# Designing a minibinder against a Burkholderiaceae phage family protein

The target is a phage family protein from Burkholderiaceae, or possibly one domain of it. Its site centres on a loop containing W51, I52 and S53, flanked by helices bearing A38, E39 and P55, with P82, E83 and F85 nearby.

Target sequence: MNDNDIEREIRAKGKTAARVTPTDIEASIEHEVYFTAAEGVAGESIGKPSWISPPSLALLTFCVLVLRNGFTVTGESACASPENFDAEIGRKIARQNAVAKIWRLEGYLLKQRLYEGR

Starting binder, 94 residues: SEEEEREIGREAAEGLVRFFVELNGKDPDEAREAIREAALEIDPDAEDIDAALKDFAKRVAERLGLKPSAEAMFAYLRSFGEHRARAMLRYLQQ

This is the structural model for those sequences.
């Protein structure tokens, strides 16, 4: 039995839903949250004597995506030079890095469902 | 208290000095002077604090010859939050 026979059997059992699509990924996202590491330190320090963060933390942007099932994934973007910092670009890159984790999760789930359905 | 507010402002101002020393290699006294001079031109009670802080960041960057750094400075200032940023501006104007 060769790899082509295995692929044919999988396709025969899996219809047009045999792959994860960009639409599936976006549909799985319920909330998007953004903050810099500096904002995180300042928030954690409320009511404490020292709240100021190292300045480089302002160049590190986080994105947290909350999926419809409550699972969370994170993505980060770090800017090496302050001259190149752009908050909007940082958020976009951080989001892309978080979405990449969803692709891996959804791919695993699809693989598991196909395996179980055999 | 006024003493607590002043200390909050002082800490924020020193954080901003640290920004220019660590990220741009500036002399701390040069940074302090630029920050203080720029702060004199900013209303700490401005209704739109984000606009005021953007203007402040631009003025500091201009005095230090760091035109591209204003946006990074603004991001750092935003992390302080409104209360602490206003306290900083008031501290710098004394």
């Amino acid at each position: 039995m060769n790899d082509n026979d295995i692929e044919r059997e999988i396709r025969a059992k899996g219809k047009t839903a045999a792959r994860v699509t960009p639409t599936d990924i976006e549909a799985s996202i319920e909330h998007e949250v953004y903050f810099t590491a500096a904002e995180g330190v300042a928030g954690e320090s409320i009511g404490k004597p020292s709240w100021i963060s190292p300045p480089s933390l302002a160049l590190l942007t986080f994105c947290v995506l909350v999926l419809r099932n409550g699972f969370t994934v994170t993505g980060e973007s770090a800017c090496a030079s302050p001259e190149n910092f752009d908050a909007e670009i940082g958020r976009k890159i951080a989001r892309q890095n978080a979405v990449a984790k969803i692709w891996r999760l959804e791919g695993y789930l699809l693989k598991q469902r196909l395996y179980e359905g055999r | 208290s006024e003493e607590e507010e002043r200390e909050i402002g002082r800490e924020a101002a020193e954080g901003l000095v640290r920004f220019f020393v660590e990220l741009n290699g500036k002399d701390p006294d040069e940074a302090r002077e630029a920050i203080r001079e720029a702060a004199l031109e900013i209303d700490p009670d401005a209704e739109d604090i984000d606009a005021a802080l953007k203007d402040f960041a631009k003025r500091v960057a201009e005095r230090l010859g760091l035109k591209p750094s204003a946006e990074a400075m603004f991001a750092y200032l935003r992390s302080f939050g409104e209360h602490r940023a206003r306290a900083m501006l008031r501290y710098l104007q004394q």

The binder meets this site with helices 1, 4 and 5. All structures and binding effects here are computed, not measured. Each design makes one replacement in the parent sequence, the best binder so far, and is compared with it.

## 1. Design L23T

Does L23T weaken or strengthen the binder's predicted grip?

Result: It weakens it. In helix 1, L23 rests against target P55, S56 and P82, whereas the threonine variant cannot be placed reliably. A shorter, more polar side chain probably covers those prolines poorly. L23 stays.

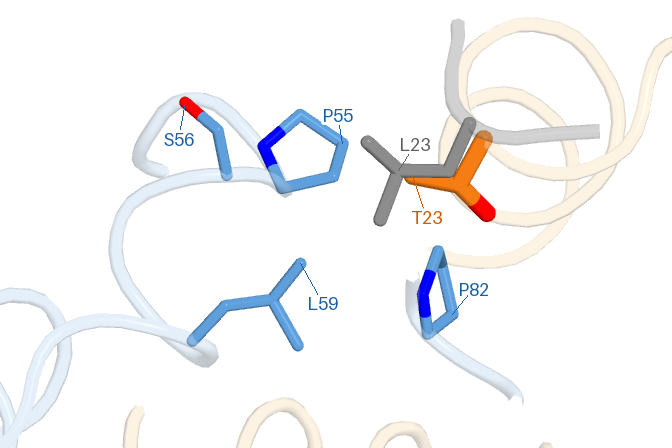
L23T beside target P55, S56 and P82, with the old side chain gray, the new one orange and target residues blue. Only one of the repeated predictions is pictured each time, with dashes for its possible hydrogen bonds; only those that persist from model to model count as bonds in the text.

## 2. Design E71Q

Is E71Q favourable or unfavourable for predicted binding?

Result: Neither; it looks neutral. This helix 4 replacement removes a negative charge near target D86, keeps a hydrogen bond to the target's A87 backbone and adds contact with F85. Losses elsewhere, including binder contacts with target W51, may offset that relief. E71 stays.

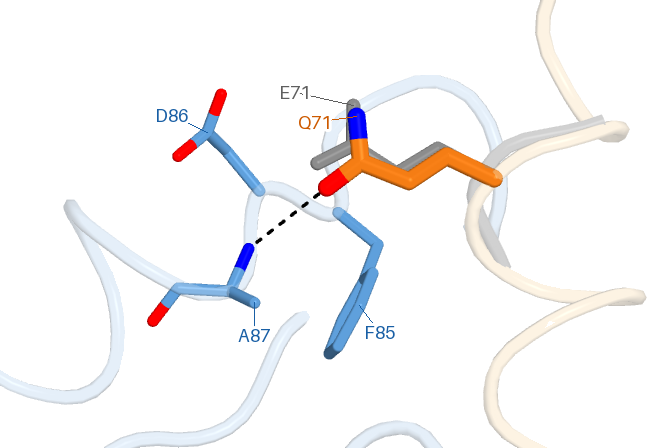
E71Q near target F85, D86 and A87.

## 3. Design E11F

If we swap in E11F, is the binder expected to hold on any differently?

Result: Not really. In helix 1, E11 hydrogen-bonds to target W51, while phenylalanine leans on target S50 instead. With other contacts both gained and lost, the trade appears even. The parent sequence is unchanged.

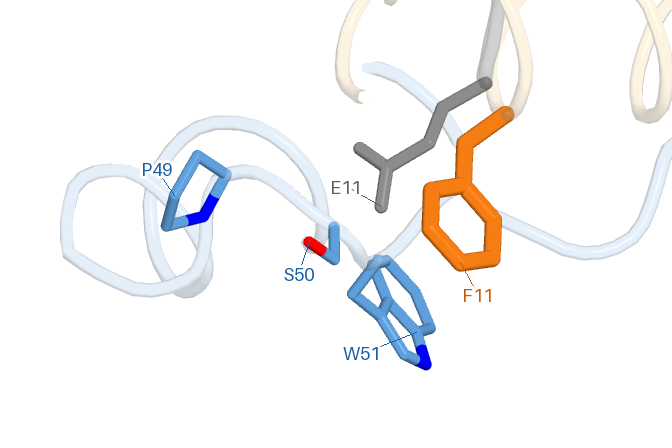
E11F near target P49, S50 and W51.

## 4. Design R78H

What happens to predicted binding when the binder carries R78H?

Result: It improves. R78, in helix 4, forms a salt bridge with target E39, which histidine only grazes. The contacts do not explain the gain, though the bridge is evidently dispensable in the model. R78H enters the parent sequence.

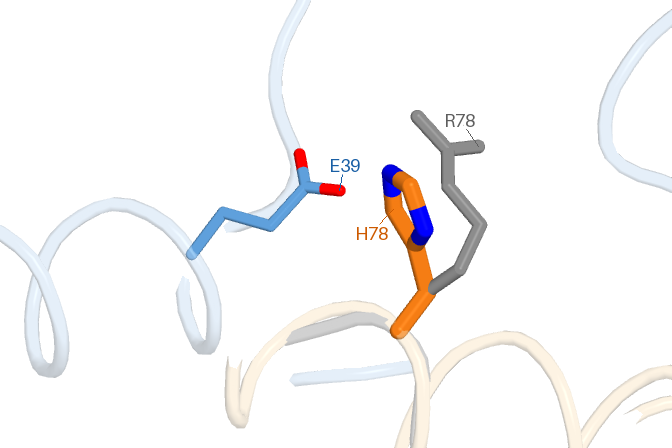
R78H beside target E39.

## 5. Design Y76F

True or false: Y76F would cost the binder some predicted binding.

Result: True. Y76, in helix 4, touches target P55 and A58 and hydrogen-bonds to the target's S53 backbone. Phenylalanine lacks the hydroxyl for that bond, which may be why its complex is too uncertain to interpret. Y76 stays.

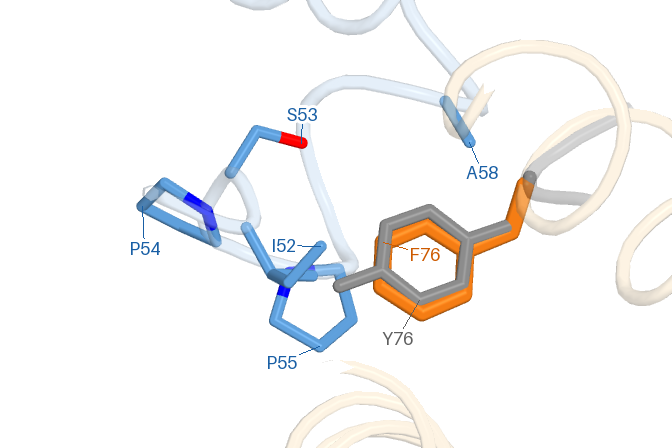
Y76F near target S53, P55 and A58.

## 6. Design L23K

Is predicted binding diminished in the L23K variant?

Result: Yes, greatly. Leucine lies against target P55 and S56, but no dependable arrangement emerges with lysine. A charge probably suits this largely nonpolar patch badly. The replacement is dropped.

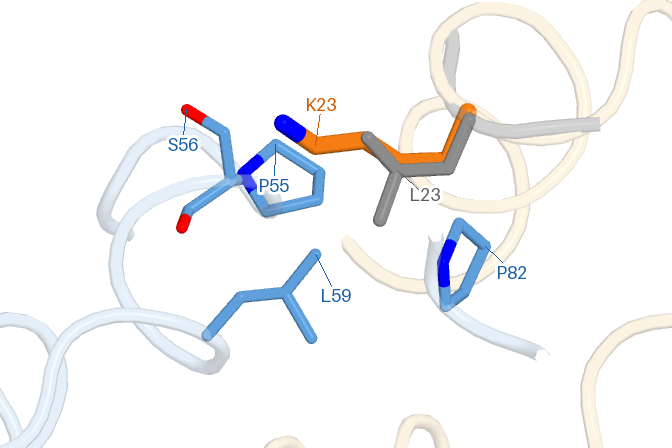
L23K, laid onto the earlier design's pose, near target P55, S56 and P82.

## 7. Design E11Q

Does E11Q weaken or strengthen the modelled grip?

Result: It strengthens it. In the current parent sequence, E11 only skims the target loop. Glutamine lies against target W51 and hydrogen-bonds to the backbone of P49 and W51, while binder I8 also reaches W51. An amide can donate hydrogen bonds to backbone carbonyls, which may explain why it helps where glutamate and phenylalanine perform alike. E11Q is carried forward.

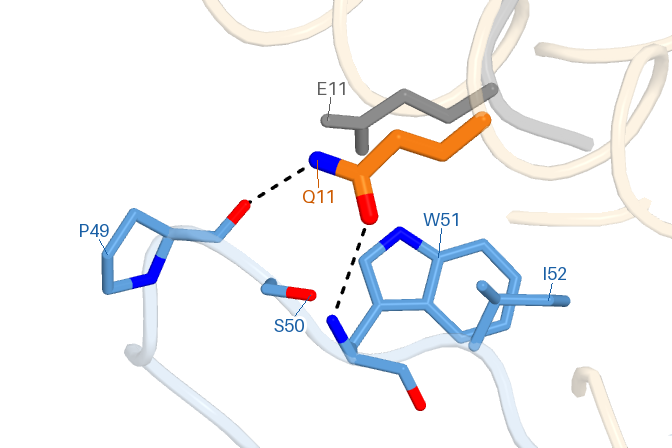
E11Q beside target P49, W51 and I52.

## 8. Design Y76F

With Q11 in place, is Y76F favourable or unfavourable for predicted binding?

Result: Unfavourable. Phenylalanine keeps the ring's contacts with target I52, P55 and A58 but loses the hydrogen bond to the S53 backbone. That points to the hydroxyl as the useful difference. Y76 stays.

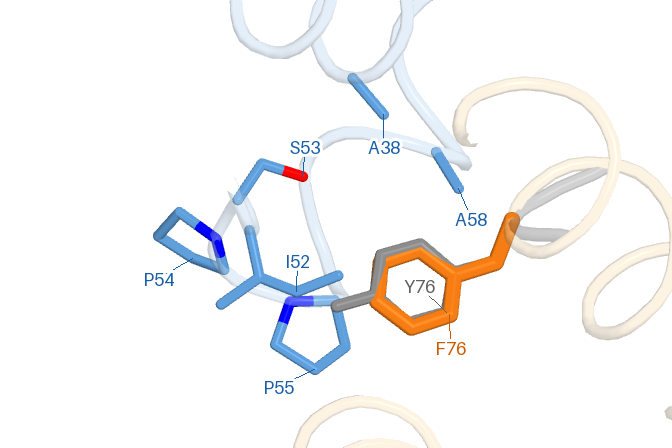
Y76F among target I52, S53, P55 and A58.

## 9. Design F80L

If we swap in F80L, does the predicted hold change?

Result: Yes, it loosens sharply. F80, in helix 4, sits against target W51 and I52, and with leucine the binder's placement becomes uncertain. Being hydrophobic seems insufficient here; the ring's size and flat face probably matter. F80 stays.

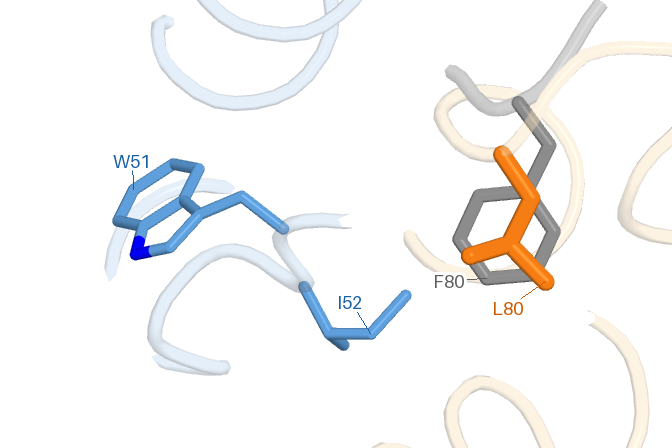
F80L beside target W51 and I52.

## 10. Design P68R

What happens to modelled binding when the binder carries P68R?

Result: It improves. P68, in helix 4, touches target E83. Arginine keeps that contact and adds a salt bridge, a plausible source of the gain. Binder Q11, L23 and Y76 also pick up contacts with target I52, P82 and P54, respectively. P68R joins the parent sequence.

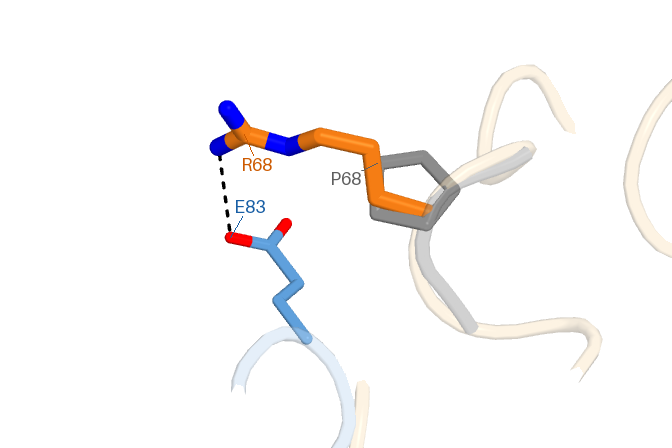
P68R beside target E83.

## 11. Design Y76F

True or false: with R68 present, Y76F would cost some predicted binding.

Result: True. The ring still meets target P55 and A58, and trades P54 for I52, but the bond to the target's S53 backbone disappears. The earlier gains apparently do not make the hydroxyl expendable. Y76 stays.

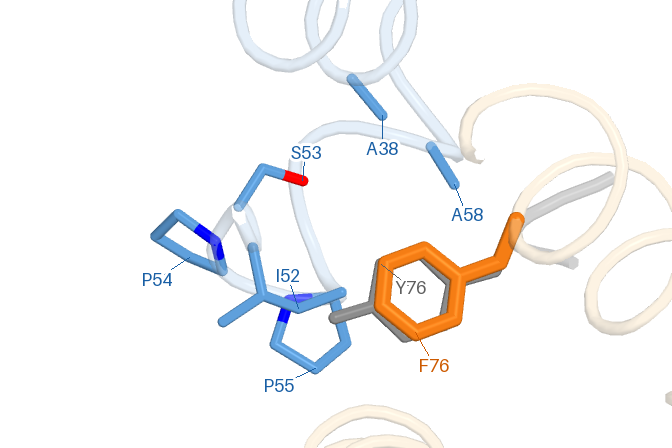
Y76F near target I52, S53, P54 and P55.

## 12. Design G15N

Is computed binding diminished in the G15N variant?

Result: Yes. G15, in helix 1, makes only glancing contact with target I52 and P55. Asparagine meets target I52 and S53 and hydrogen-bonds to the S53 backbone, yet binder I8 and Q11 lose their packing against target W51. The added side chain may push the loop out of its better fit. G15 stays.

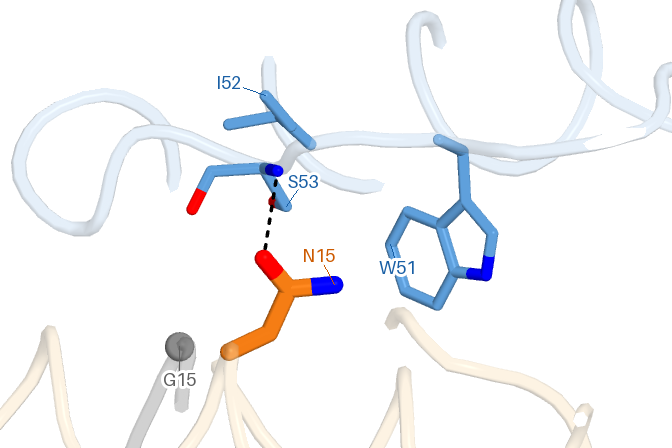
G15N beside target W51, I52 and S53.

## 13. Design R84G

Does R84G weaken or strengthen the predicted grip?

Result: It weakens it greatly. R84, in helix 5, lies along target W51 and hydrogen-bonds to the backbone of A42 and S45. Glycine loses those bonds and hardly reaches W51, and binder Q11 also loses its bonds to the loop. Arginine thus seems to steady this whole region. R84 stays.

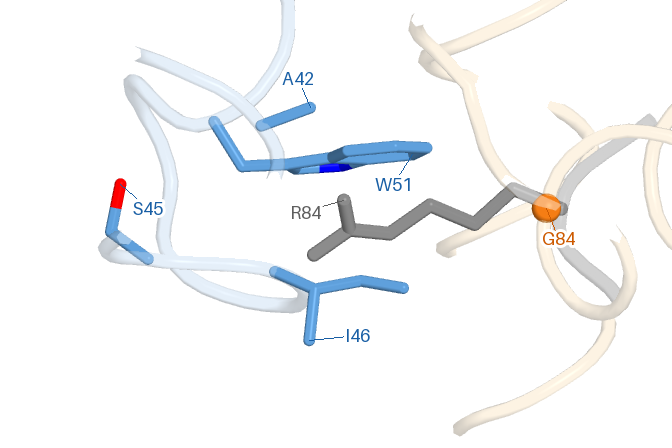
R84G near target A42, S45 and W51.

## 14. Design Y76R

Is Y76R favourable or unfavourable for modelled binding?

Result: Strongly unfavourable. Tyrosine bonds to the target's S53 backbone amid P54, P55 and A58, while the arginine variant yields no trustworthy complex. Arginine can donate hydrogen bonds, but its flexible, charged chain is probably a poor substitute for the ring. Y76 stays.

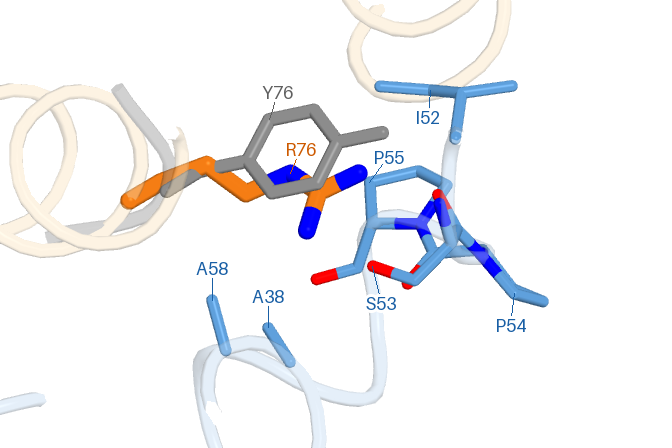
Y76R, laid onto the earlier design's pose, near target S53, P55 and A58.

## 15. Design L23D

If we swap in L23D, is the binder expected to hold on any differently?

Result: Yes, less well. Aspartate retains contact with target P82 but loses P55 and S56, and new contacts elsewhere do not compensate. Together with threonine and lysine, it suggests that this patch prefers a nonpolar side chain. L23 stays.

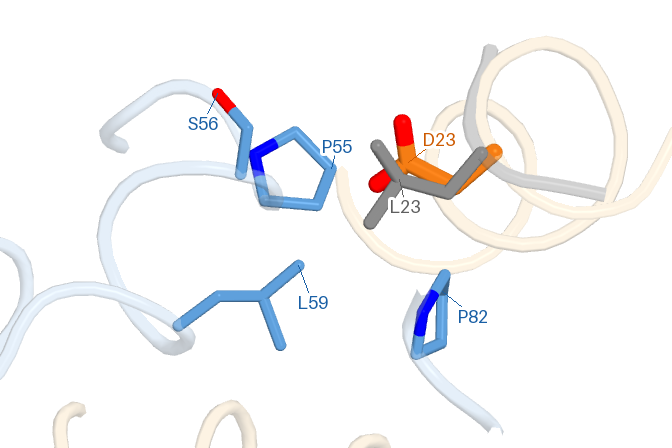
L23D near target P55, S56 and P82.

## 16. Design A12G

What happens to predicted binding when the binder carries A12G?

Result: It improves. A12, in helix 1, touches target W51, whereas glycine just brushes W51 and I52. Meanwhile, the binder's I8 backbone gains a hydrogen bond to target W51, and binder R84 gains one to target S45. Removing the methyl group may let the tryptophan settle better. A12G enters the parent sequence.

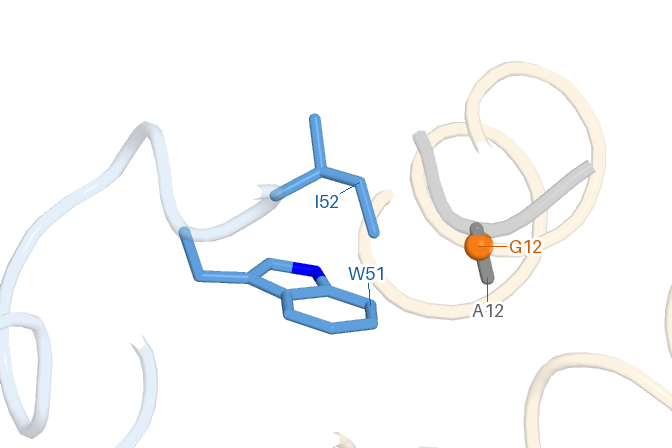
A12G beside target W51 and I52.

## 17. Design S79M

True or false: S79M would cost the binder some predicted binding.

Result: True, a great deal. At this helix 4 position, both serine and methionine contact target A38 and E39, but binder R84 loses its bond to the target's S45 backbone. Crowding by the larger side chain is plausible, although the contacts hardly account for so large a drop. S79 stays.

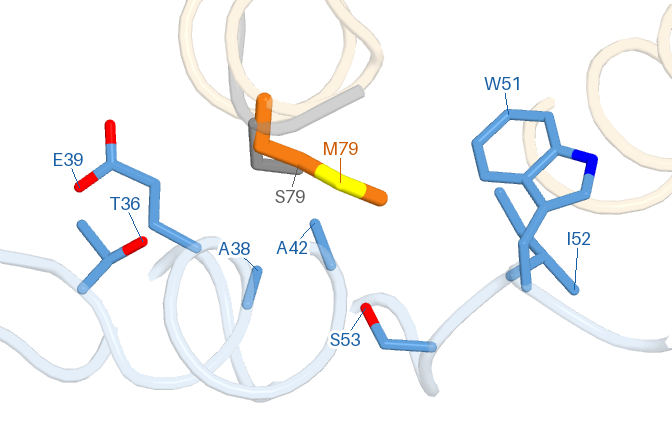
S79M near target A38, E39 and A42.

## What this target wants from a binder

The best design combines R78H, E11Q, P68R and A12G. Its predicted binding is far better than that of the starting binder, and its interface is modelled with confidence.

Final binder: SEEEEREIGRQGAEGLVRFFVELNGKDPDEAREAIREAALEIDPDAEDIDAALKDFAKRVAERLGLKRSAEAMFAYLHSFGEHRARAMLRYLQQ

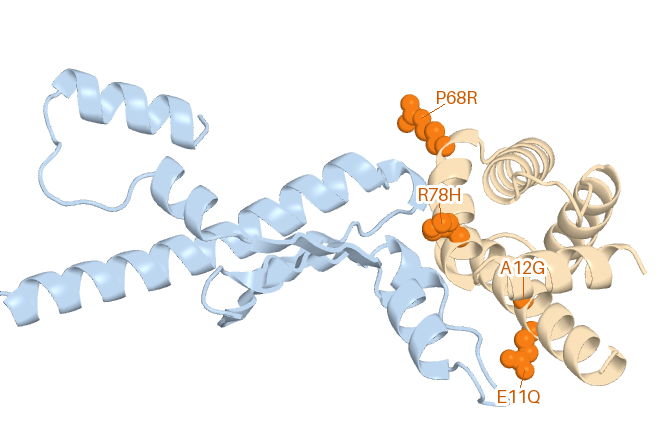
The final complex, with the target pale blue, the binder pale orange and side chains that differ from the start as orange spheres.

The predictions favour a close fit around target W51 and its loop. On the binder, that means an amide at 11 to bond with the loop backbone, an aromatic ring at 80, and arginine at 84 to span target W51, A42 and S45. Tyrosine at binder position 76 supplies both a ring against target P55 and a hydroxyl for the S53 backbone, while leucine at 23 covers target P55 and P82.

Charge pairing is a less dependable guide. Arginine is favoured at binder position 68 beside target E83, although their salt bridge is absent from the final model, and histidine is favoured at 78 despite giving up a bridge.

The predictions argue against polar or charged residues at binder position 23, losing the hydroxyl at 76, and shortening 80 or 84. They also discourage added bulk where the chains approach closely, favouring glycine at 12 and 15 and a small serine at 79.